# Editing a nanobody against an AhpD-family protein

The target was an alkylhydroperoxidase AhpD family core domain-containing protein from Pelagibius, possibly a single domain of it. The modelled binding site was a largely helical surface with adjoining loops.

Target sequence: MAWIERGLLNRLYRQNPEQFGWLRDAAAASPGVFWKLTLFAPLAGHRRAAPRALINMARIGALRAQDCGACLQIAVDYAVKEGTVRDHVRAALQAPDALPPQERMVLYYAQAVAGNRPEFVERVETVRRELGEAVLAELAFAVATTSLFPLAKRGLGVAAACDLERIAV

Starting nanobody (VHH): QVQLVESGGGLVQAGGSLRLSCAASGSTISTYPMGWYRQAPGKQRDFLAVIFTDGGTLYADSVKGRFTISRDNAKNTAYLQMNSLKVEDTAVYYCAAISQRTGDPKYWGQGTQVTVSS

Computed backbone of the complex, before any changes:
């Protein structure tokens, strides 16, 4: 393992050991996997047409469906940092029915897609109709890329169930 | 495991006020976000208000400023204060205890009728 990779991992691990400890173990086992996961993160941030609030709702919805508490905490913190109203983040976690219509639509779409729920076909069509193809493509990308990390954690046997009560807003 | 019973519904003139109560039994509601919904004849059930476990609240635009949700964890009861009632507020009102795991209402009351006359 290169000295630079080790230094970066130690800094991330000390700040957020529960969220990044698995990445340190992955780097020790396979530096190539570590670098690909690390380099993928900037690509996963693509957003041109979709509002930031909707992208963040899609990420939260996907992570709720993937049952990954540590991943979900990161997404919640990032949504708040990007200006999503805290009460909307609380609603996304505790009472999605309370969300404004577009945020609610996107949250349920993302849950359905990430969880492969039967209603995803209808929810995709609703998003396409209301927000257009460009926004739909970006939301689908956000759902898929956000899901990469909980899937990788599950595949490595280090995933922990999400306890929504422990998510700080 | 949680049973919810609404009360306080009835007939009221437009412009009037009404306070709905949602008494819970079987388990404490302190760990549940509590919501109020309503269903007018021939319409789907609409969200009205939620009170989160930390006391924060959100309201549907149609009732914001007129309705106030609250809770009393010691009495295991949630409330909906409805002011400036309109004829279009006529509906069956339901309370719900919301699952923090799924974000969906898990337990529903049987509903209480509110009728607003002109």
């Amino acid at each position: 393992m290169a000295w630079i990779e080790r230094g970066l991992l130690n800094r991330l691990y000390r700040q957020n050991p529960e969220q990044f400890g698995w990445l340190r173990d992955a780097a020790a086992a396979s530096p190539g996997v570590f670098w690909k996961l690390t380099l993928f993160a900037p690509l996963a941030g693509h957003r041109r047409a979709a509002p930031r609030a909707l992208i963040n709702m899609a990420r939260i919805g996907a992570l709720r469906a993937q049952d990954c508490g540590a991943c979900l905490q990161i997404a919640v913190d990032y949504a708040v940092k990007e200006g999503t109203v805290r009460d909307h983040v609380r609603a996304a976690l505790q009472a999605p029915d309370a969300l404004p219509p577009q945020e609610r639509m996107v949250l349920y779409y993302a849950q359905a897609v990430a969880g492969n729920r039967p209603e995803f076909v209808e929810r995709v069509e609703t998003v396409r109709r209301e927000l257009g193809e460009a926004v739909l493509a970006e939301l689908a990308f956000a759902v898929a890329t956000t899901s990469l990390f909980p899937l990788a954690k599950r595949g490595l046997g280090v995933a922990a169930a999400c306890d929504l009560e422990r998510i700080a807003v | 495991q949680v049973q919810l019973v609404e009360s306080g519904g009835g007939l009221v003139q437009a412009g009037g006020s009404l306070r709905l109560s949602c008494a819970a039994s079987g388990s404490t509601i302190s760990t549940y976000p509590m919501g109020w919904y309503r269903q007018a004849p021939g319409k789907q059930r609409d969200f009205l208000a939620v009170i989160f476990t930390d006391g924060g609240t959100l309201y549907a635009d149609s009732v914001k400023g007129r309705f106030t949700i609250s809770r009393d964890n010691a009495k295991n009861t949630a409330y909906l204060q409805m002011n400036s009632l309109k004829v279009e507020d006529t509906a069956v009102y339901y309370c719900a205890a919301i699952s923090q795991r799924t974000g969906d209402p898990k337990y529903w009351g049987q509903g209480t009728q509110v009728t607003v006359s002109s």

Nothing was measured: all structures were computed, and each edit's effect was inferred from those predictions. Residues are numbered sequentially along each chain, without an antibody numbering scheme.

In the starting model, the binder's CDR2 loop placed Phe52 against target Arg90, Ala91 and Gln94, and its framework met target Asp97 and Ala98. CDR1 touched target Gln94, while CDR3 reached target Arg64 and Glu165. Each step edited the incumbent, meaning the best binder so far.

## 1. Thr102 to Gln

Consider Thr102 to Gln in CDR3, which left predicted binding about the same. Both residues hydrogen-bonded to target Arg64 through their backbone, which may explain why the side chain mattered little. New contacts elsewhere, including a salt bridge from binder Arg101 to target Asp67, brought no clear benefit, and the incumbent stayed.

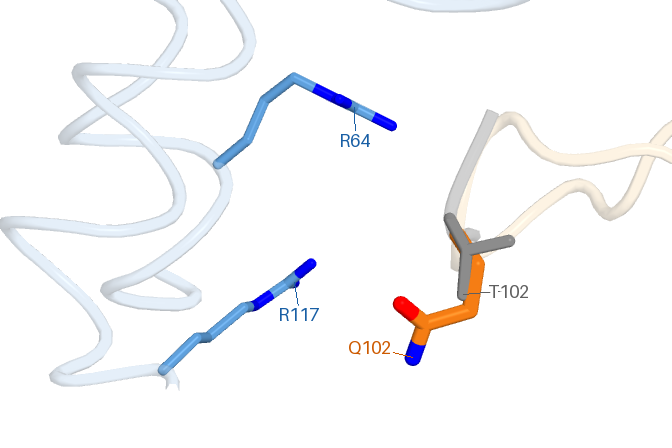
Thr102 to Gln, with the old side chain in gray, the new one in orange, and target Arg64 and Arg117 in blue. These views use one predicted model apiece and draw its polar contacts as dashes; the text goes by what most predictions agree on, which may be fewer bonds.

## 2. Ser99 to Asp and Gln100 to Arg

With the incumbent as the baseline, Ser99 to Asp plus Gln100 to Arg kept predicted affinity roughly level. In CDR3, Ser99 had grazed target Gln94, whereas Asp99 found no steady partner. Arg100 preserved the packing against target Glu165 and added a salt bridge to it. The edits could have been individually neutral or could have cancelled out, and neither was kept.

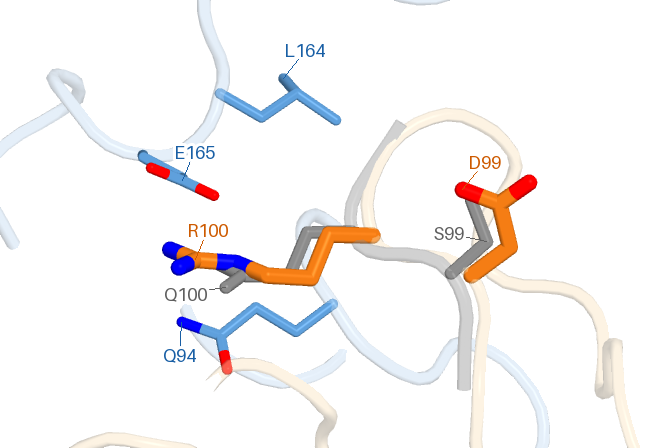
Ser99 to Asp and Gln100 to Arg, with target Gln94, Leu164 and Glu165.

## 3. Phe52 to Ser

The Phe52 to Ser variant was dropped, with far worse predicted binding. The CDR2 ring had rested on target Arg90, Ala91 and Gln94, and with serine the binder could not be placed reliably. A small hydroxyl side chain probably could not replace the ring's broad coverage of that helix.

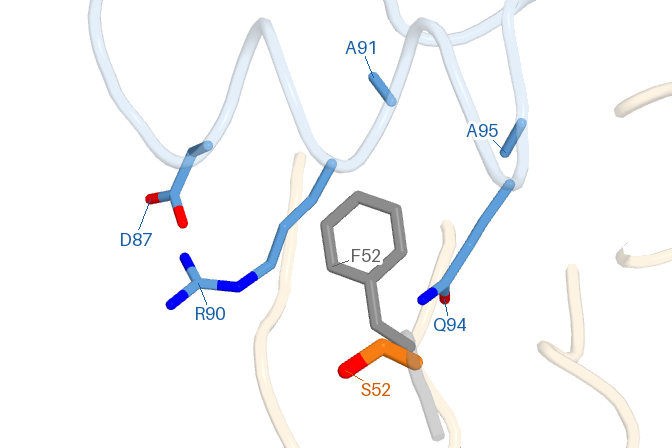
Phe52 to Ser, with the variant laid onto the earlier pose beside target Asp87, Arg90, Ala91, Gln94 and Ala95.

## 4. Ile98 to Phe

On changing Ile98 to Phe, affinity was predicted to increase. This CDR3 isoleucine had only skimmed target Gln94 and Ala95, while phenylalanine packed against Ala95, suggesting that the larger side chain closed a gap. Binder Phe52, Asp54 and Leu58 also gained packing on target Asp87, Arg90 and His88, respectively. Phe98 was carried forward.

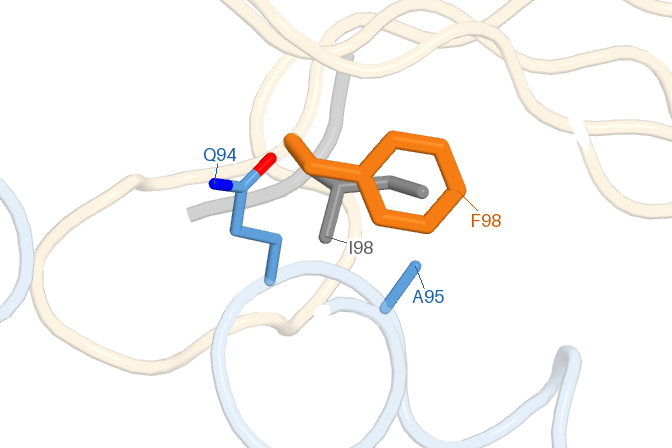
Ile98 to Phe, with target Gln94 and Ala95.

## 5. Gly103 to Asn

Next came Gly103 to Asn in CDR3, which helped predicted binding. Glycine, lacking a side chain, had made only glancing contact. Asparagine hydrogen-bonded to target Arg64 and Gln111 and lay against target Pro96 and Tyr108. Its amide can both donate and accept hydrogen bonds, which plausibly suited these polar partners.

Elsewhere, packing on target Gln94 passed from binder Phe52 to Phe98, and binder Asp54 lost its packing on target Arg90. Binder Asp54 and Asp104 also came near like charges, target Asp87 and Asp97 respectively. Asn103 joined the incumbent.

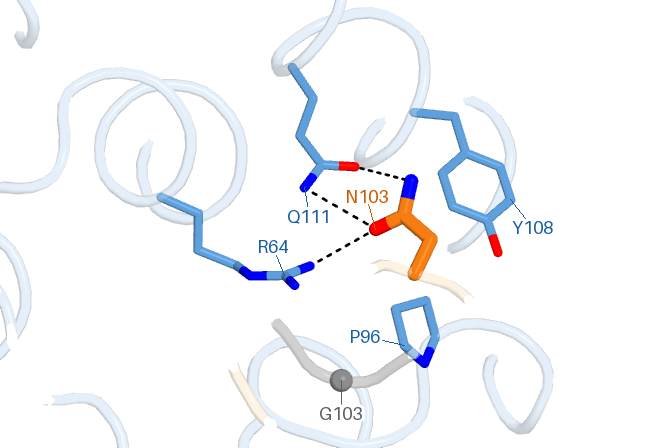
Gly103 to Asn, with the old binder laid onto the new pose beside target Arg64, Pro96, Tyr108 and Gln111.

## 6. Gln100 to Arg

Relative to the incumbent, Gln100 to Arg sharply lowered predicted affinity. Gln100 by now rested on target Gln94. Arginine lay against target Glu165 instead, without the salt bridge of step 2, and binder Phe98 lost its packing on target Gln94. Arginine had been tolerated alongside Asp99 in the starting design, so its cost apparently depended on the surrounding loop. Gln100 stayed.

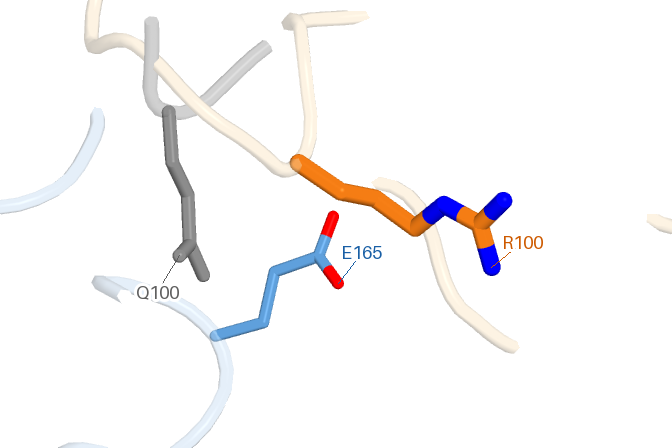
Gln100 to Arg, with the old binder laid onto the new pose beside target Glu165.

## 7. Asn103 to Tyr

The Asn103 to Tyr variant was predicted to bind far worse and was discarded. Tyrosine spread across target Arg64, Leu93, Pro96, Leu107, Tyr108 and Gln111, but gave up asparagine's hydrogen bonds. Binder Phe52 and Phe98 also lost packing on target Asp87 and Gln94, respectively. Wider contact seemed a poor substitute for well-placed polar bonds.

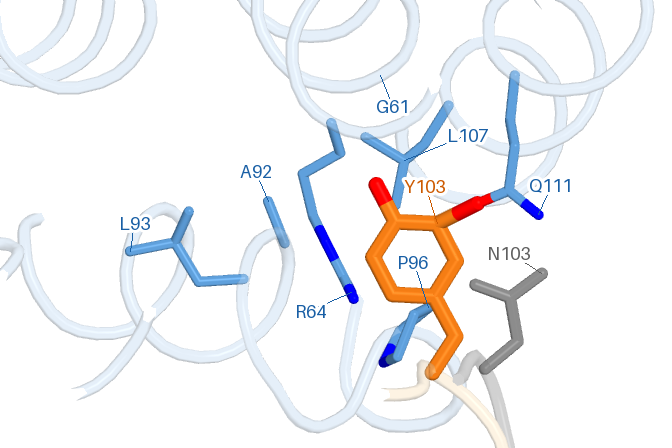
Asn103 to Tyr, with target residues including Arg64, Leu93, Pro96, Leu107 and Gln111.

## 8. Asn103 to Leu

With Asn103 to Leu, affinity was expected to fall steeply. Leucine touched the same target residues, Arg64, Pro96, Tyr108 and Gln111, but its side chain could not hydrogen-bond. Packing also lapsed between binder Leu58 and target His88, and between binder Phe98 and target Gln94. Because leucine is fairly close to asparagine in shape, this step pointed to the amide's chemistry as the important feature. Asn103 stayed.

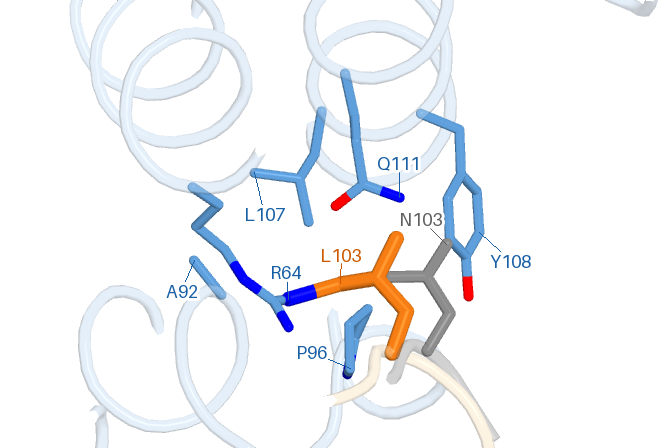
Asn103 to Leu, with target Arg64, Ala92, Pro96, Leu107, Tyr108 and Gln111.

## 9. Thr53 to Val and Asp54 to Glu

Take the CDR2 pair Thr53 to Val and Asp54 to Glu, which together improved predicted binding. Neither residue at position 53 made steady contact with the target. Glu54 kept the salt bridge to target Arg90, added packing against it, and no longer had aspartate's close approach to target Asp87.

Glutamate's extra methylene may have let the charge reach its partner while avoiding repulsion. Neither edit was tried alone, however, so the credit belonged to the pair, and both were carried forward.

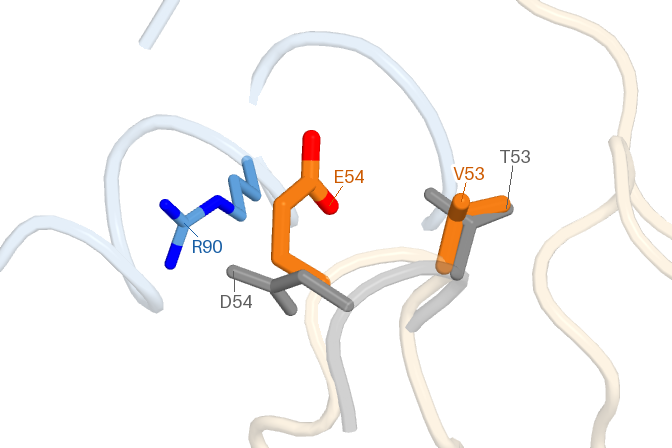
Thr53 to Val and Asp54 to Glu, with target Arg90.

## 10. Thr102 to Gln

Against the updated incumbent, Thr102 to Gln held predicted affinity near baseline. As in step 1, the backbone hydrogen bond to target Arg64 survived the swap. Binder Tyr37 lost its packing on target Asp97 at no evident cost, and the edit was not adopted.

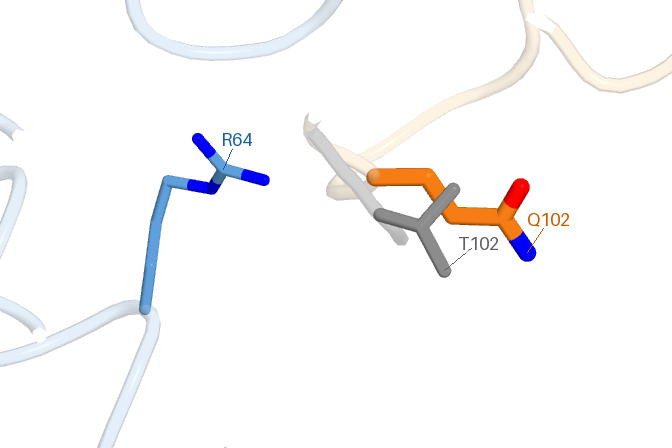
Thr102 to Gln, with target Arg64.

## 11. Gln100 to His and Asn103 to Arg

The variant combining Gln100 to His with Asn103 to Arg was dropped for weaker predicted binding. Gln100 had by this point only brushed the target. His100 packed against target Gln94, Leu164 and Glu165, hydrogen-bonding to Gln94 and the Leu164 backbone. Its own backbone bonded to target Arg64, while binder Thr102 lost that bond.

Arg103 still reached target Tyr108 and hydrogen-bonded to target Gln111, but lost asparagine's contacts with Arg64 and Pro96. It also put positive charge near target Arg117 and Arg123. Repulsion was a plausible cause, although the paired edits could not be separated.

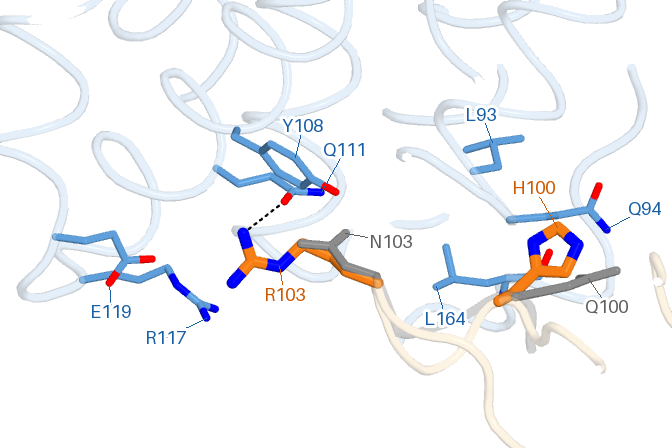
Gln100 to His and Asn103 to Arg, with target residues including Gln94, Tyr108, Gln111, Arg117 and Leu164.

## 12. Asn103 to Leu

When Asn103 to Leu was applied to this incumbent, predicted affinity decreased greatly. Leucine packed only against target Tyr108 and Gln111, losing the hydrogen bonds and the contact with target Pro96. This echoed step 8 and strengthened the case for the amide, which was retained.

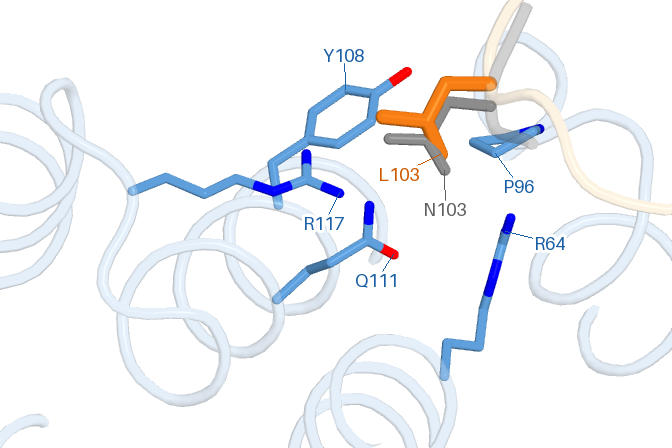
Asn103 to Leu, with target Arg64, Pro96, Tyr108, Gln111 and Arg117.

## 13. Leu58 to Phe

Now consider Leu58 to Phe in CDR2, which badly hurt predicted binding. Leucine had nestled against target Asp87, His88 and Ala98, whereas the variant yielded no dependable binding arrangement. The larger, rigid ring may not have fitted there, but no contacts were available to confirm this. Leu58 stayed.

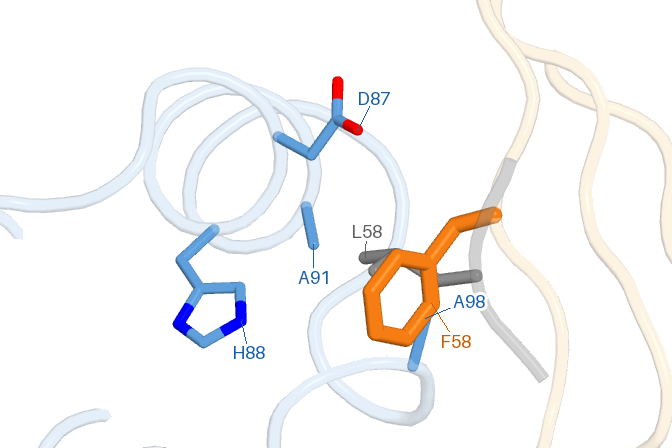
Leu58 to Phe, with target Asp87, His88, Ala91 and Ala98.

## 14. Pro33 to Val and Leu58 to Gly

Compared with the incumbent, Pro33 to Val plus Leu58 to Gly lowered predicted affinity by a large margin. Pro33 in CDR1 had lain against target Gln94, and Leu58 against target Asp87, His88 and Ala98. With both replaced, the binder's placement became uncertain. Losing leucine's packing, proline's rigidity or both could have been responsible, and the pair was discarded.

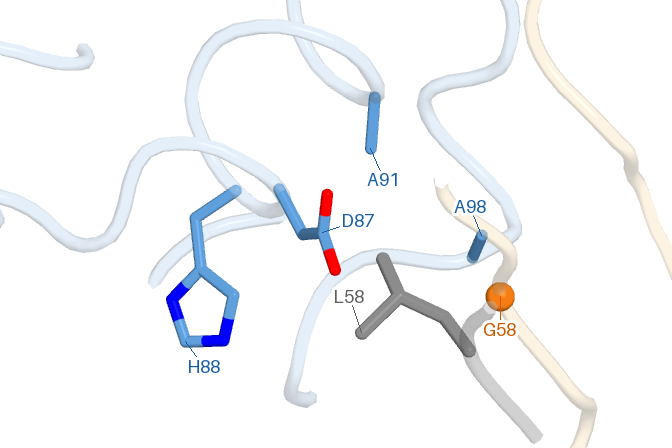
Leu58 to Gly, with target Asp87, His88, Ala91 and Ala98.

## 15. Gly56 to Gln and Thr102 to Gly

The variant with Gly56 to Gln and Thr102 to Gly was predicted to bind worse and was set aside. In CDR2, Gly56 had hardly reached target Asp87, while glutamine packed against both it and target Arg90. Gly102 kept the backbone bond to target Arg64 and added one to the backbone of target Leu93. Binder Gln100 gained a hydrogen bond to target Gln94.

Meanwhile, binder Phe52, Glu54 and Leu58 lost packing on target Asp87, Arg90 and His88, respectively. Gln56 may have displaced its neighbours, or Gly102 may have loosened CDR3.

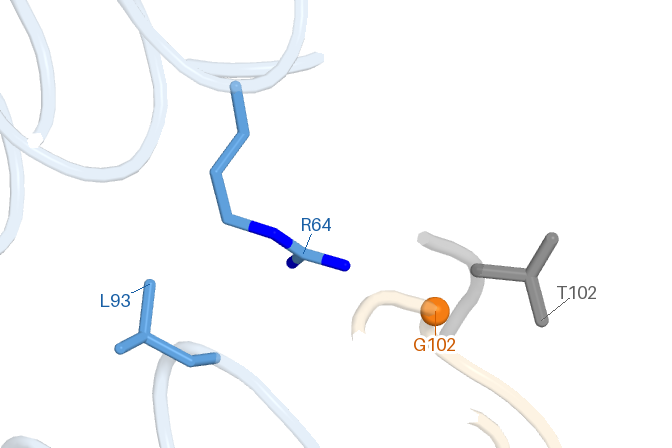
Thr102 to Gly, with target Arg64 and Leu93.

## 16. Gln100 to Met

After Gln100 to Met, affinity was expected to stay about where it was. Methionine turned glutamine's glancing contacts into packing against target Leu93, Gln94, Leu164 and Glu165. Its backbone also took over the bond to target Arg64 from binder Thr102. The contacts did not explain why the extra packing brought no gain, and the incumbent stood.

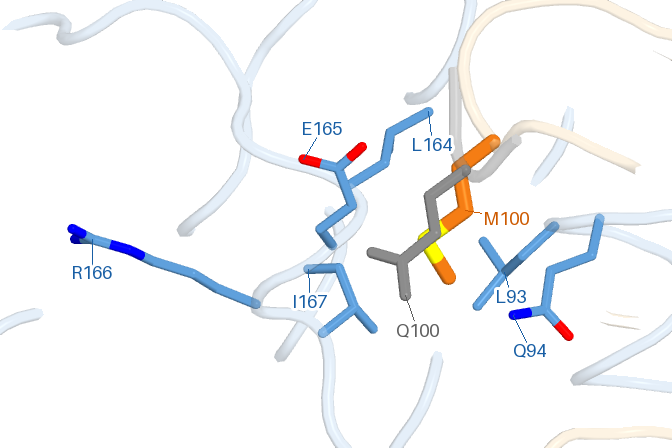
Gln100 to Met, with target Leu93, Gln94 and Leu164 through Ile167.

## The resulting design

The best design was the one from step 9, carrying Thr53 to Val, Asp54 to Glu, Ile98 to Phe and Gly103 to Asn. It was predicted to bind far better than the starting nanobody, and its interface was modelled with confidence.

Final sequence: QVQLVESGGGLVQAGGSLRLSCAASGSTISTYPMGWYRQAPGKQRDFLAVIFVEGGTLYADSVKGRFTISRDNAKNTAYLQMNSLKVEDTAVYYCAAFSQRTNDPKYWGQGTQVTVSS

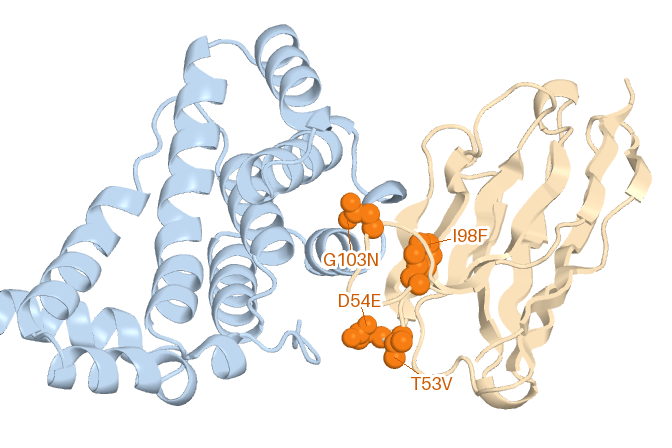
The whole final complex, with the target in pale blue, the binder in pale orange, and side chains that differ from the start as orange spheres.

## What this target wants from a binder

In CDR3, the predictions favored an aromatic ring at position 98 against target Gln94 and Ala95, and a compact amide at 103 that hydrogen-bonded to target Arg64 and Gln111. Binder position 102 worked through its backbone and accepted threonine or glutamine.

In CDR2, they favored Phe52 over target Asp87, Arg90 and Ala91, and the medium-sized aliphatic Leu58 against target Asp87, His88 and Ala98. Glu54, introduced with Val53, supplied an acidic partner for target Arg90. Binder Pro33 on target Gln94, and framework Tyr37 and Phe47 around target Asp97, completed the interface, though none was tested alone.

The predictions argued against shrinking binder Phe52 to serine, enlarging Leu58 to phenylalanine, trading Asn103's hydrogen bonds for bulk, or placing arginine at 100 once Phe98 and Asn103 were present. Positive charge at 103 and glycine at 58 were also suspect, though seen only in paired edits. Overall, the predictions favored keeping the CDR2 packing and the Asn103 hydrogen bonds over simply touching more of the target.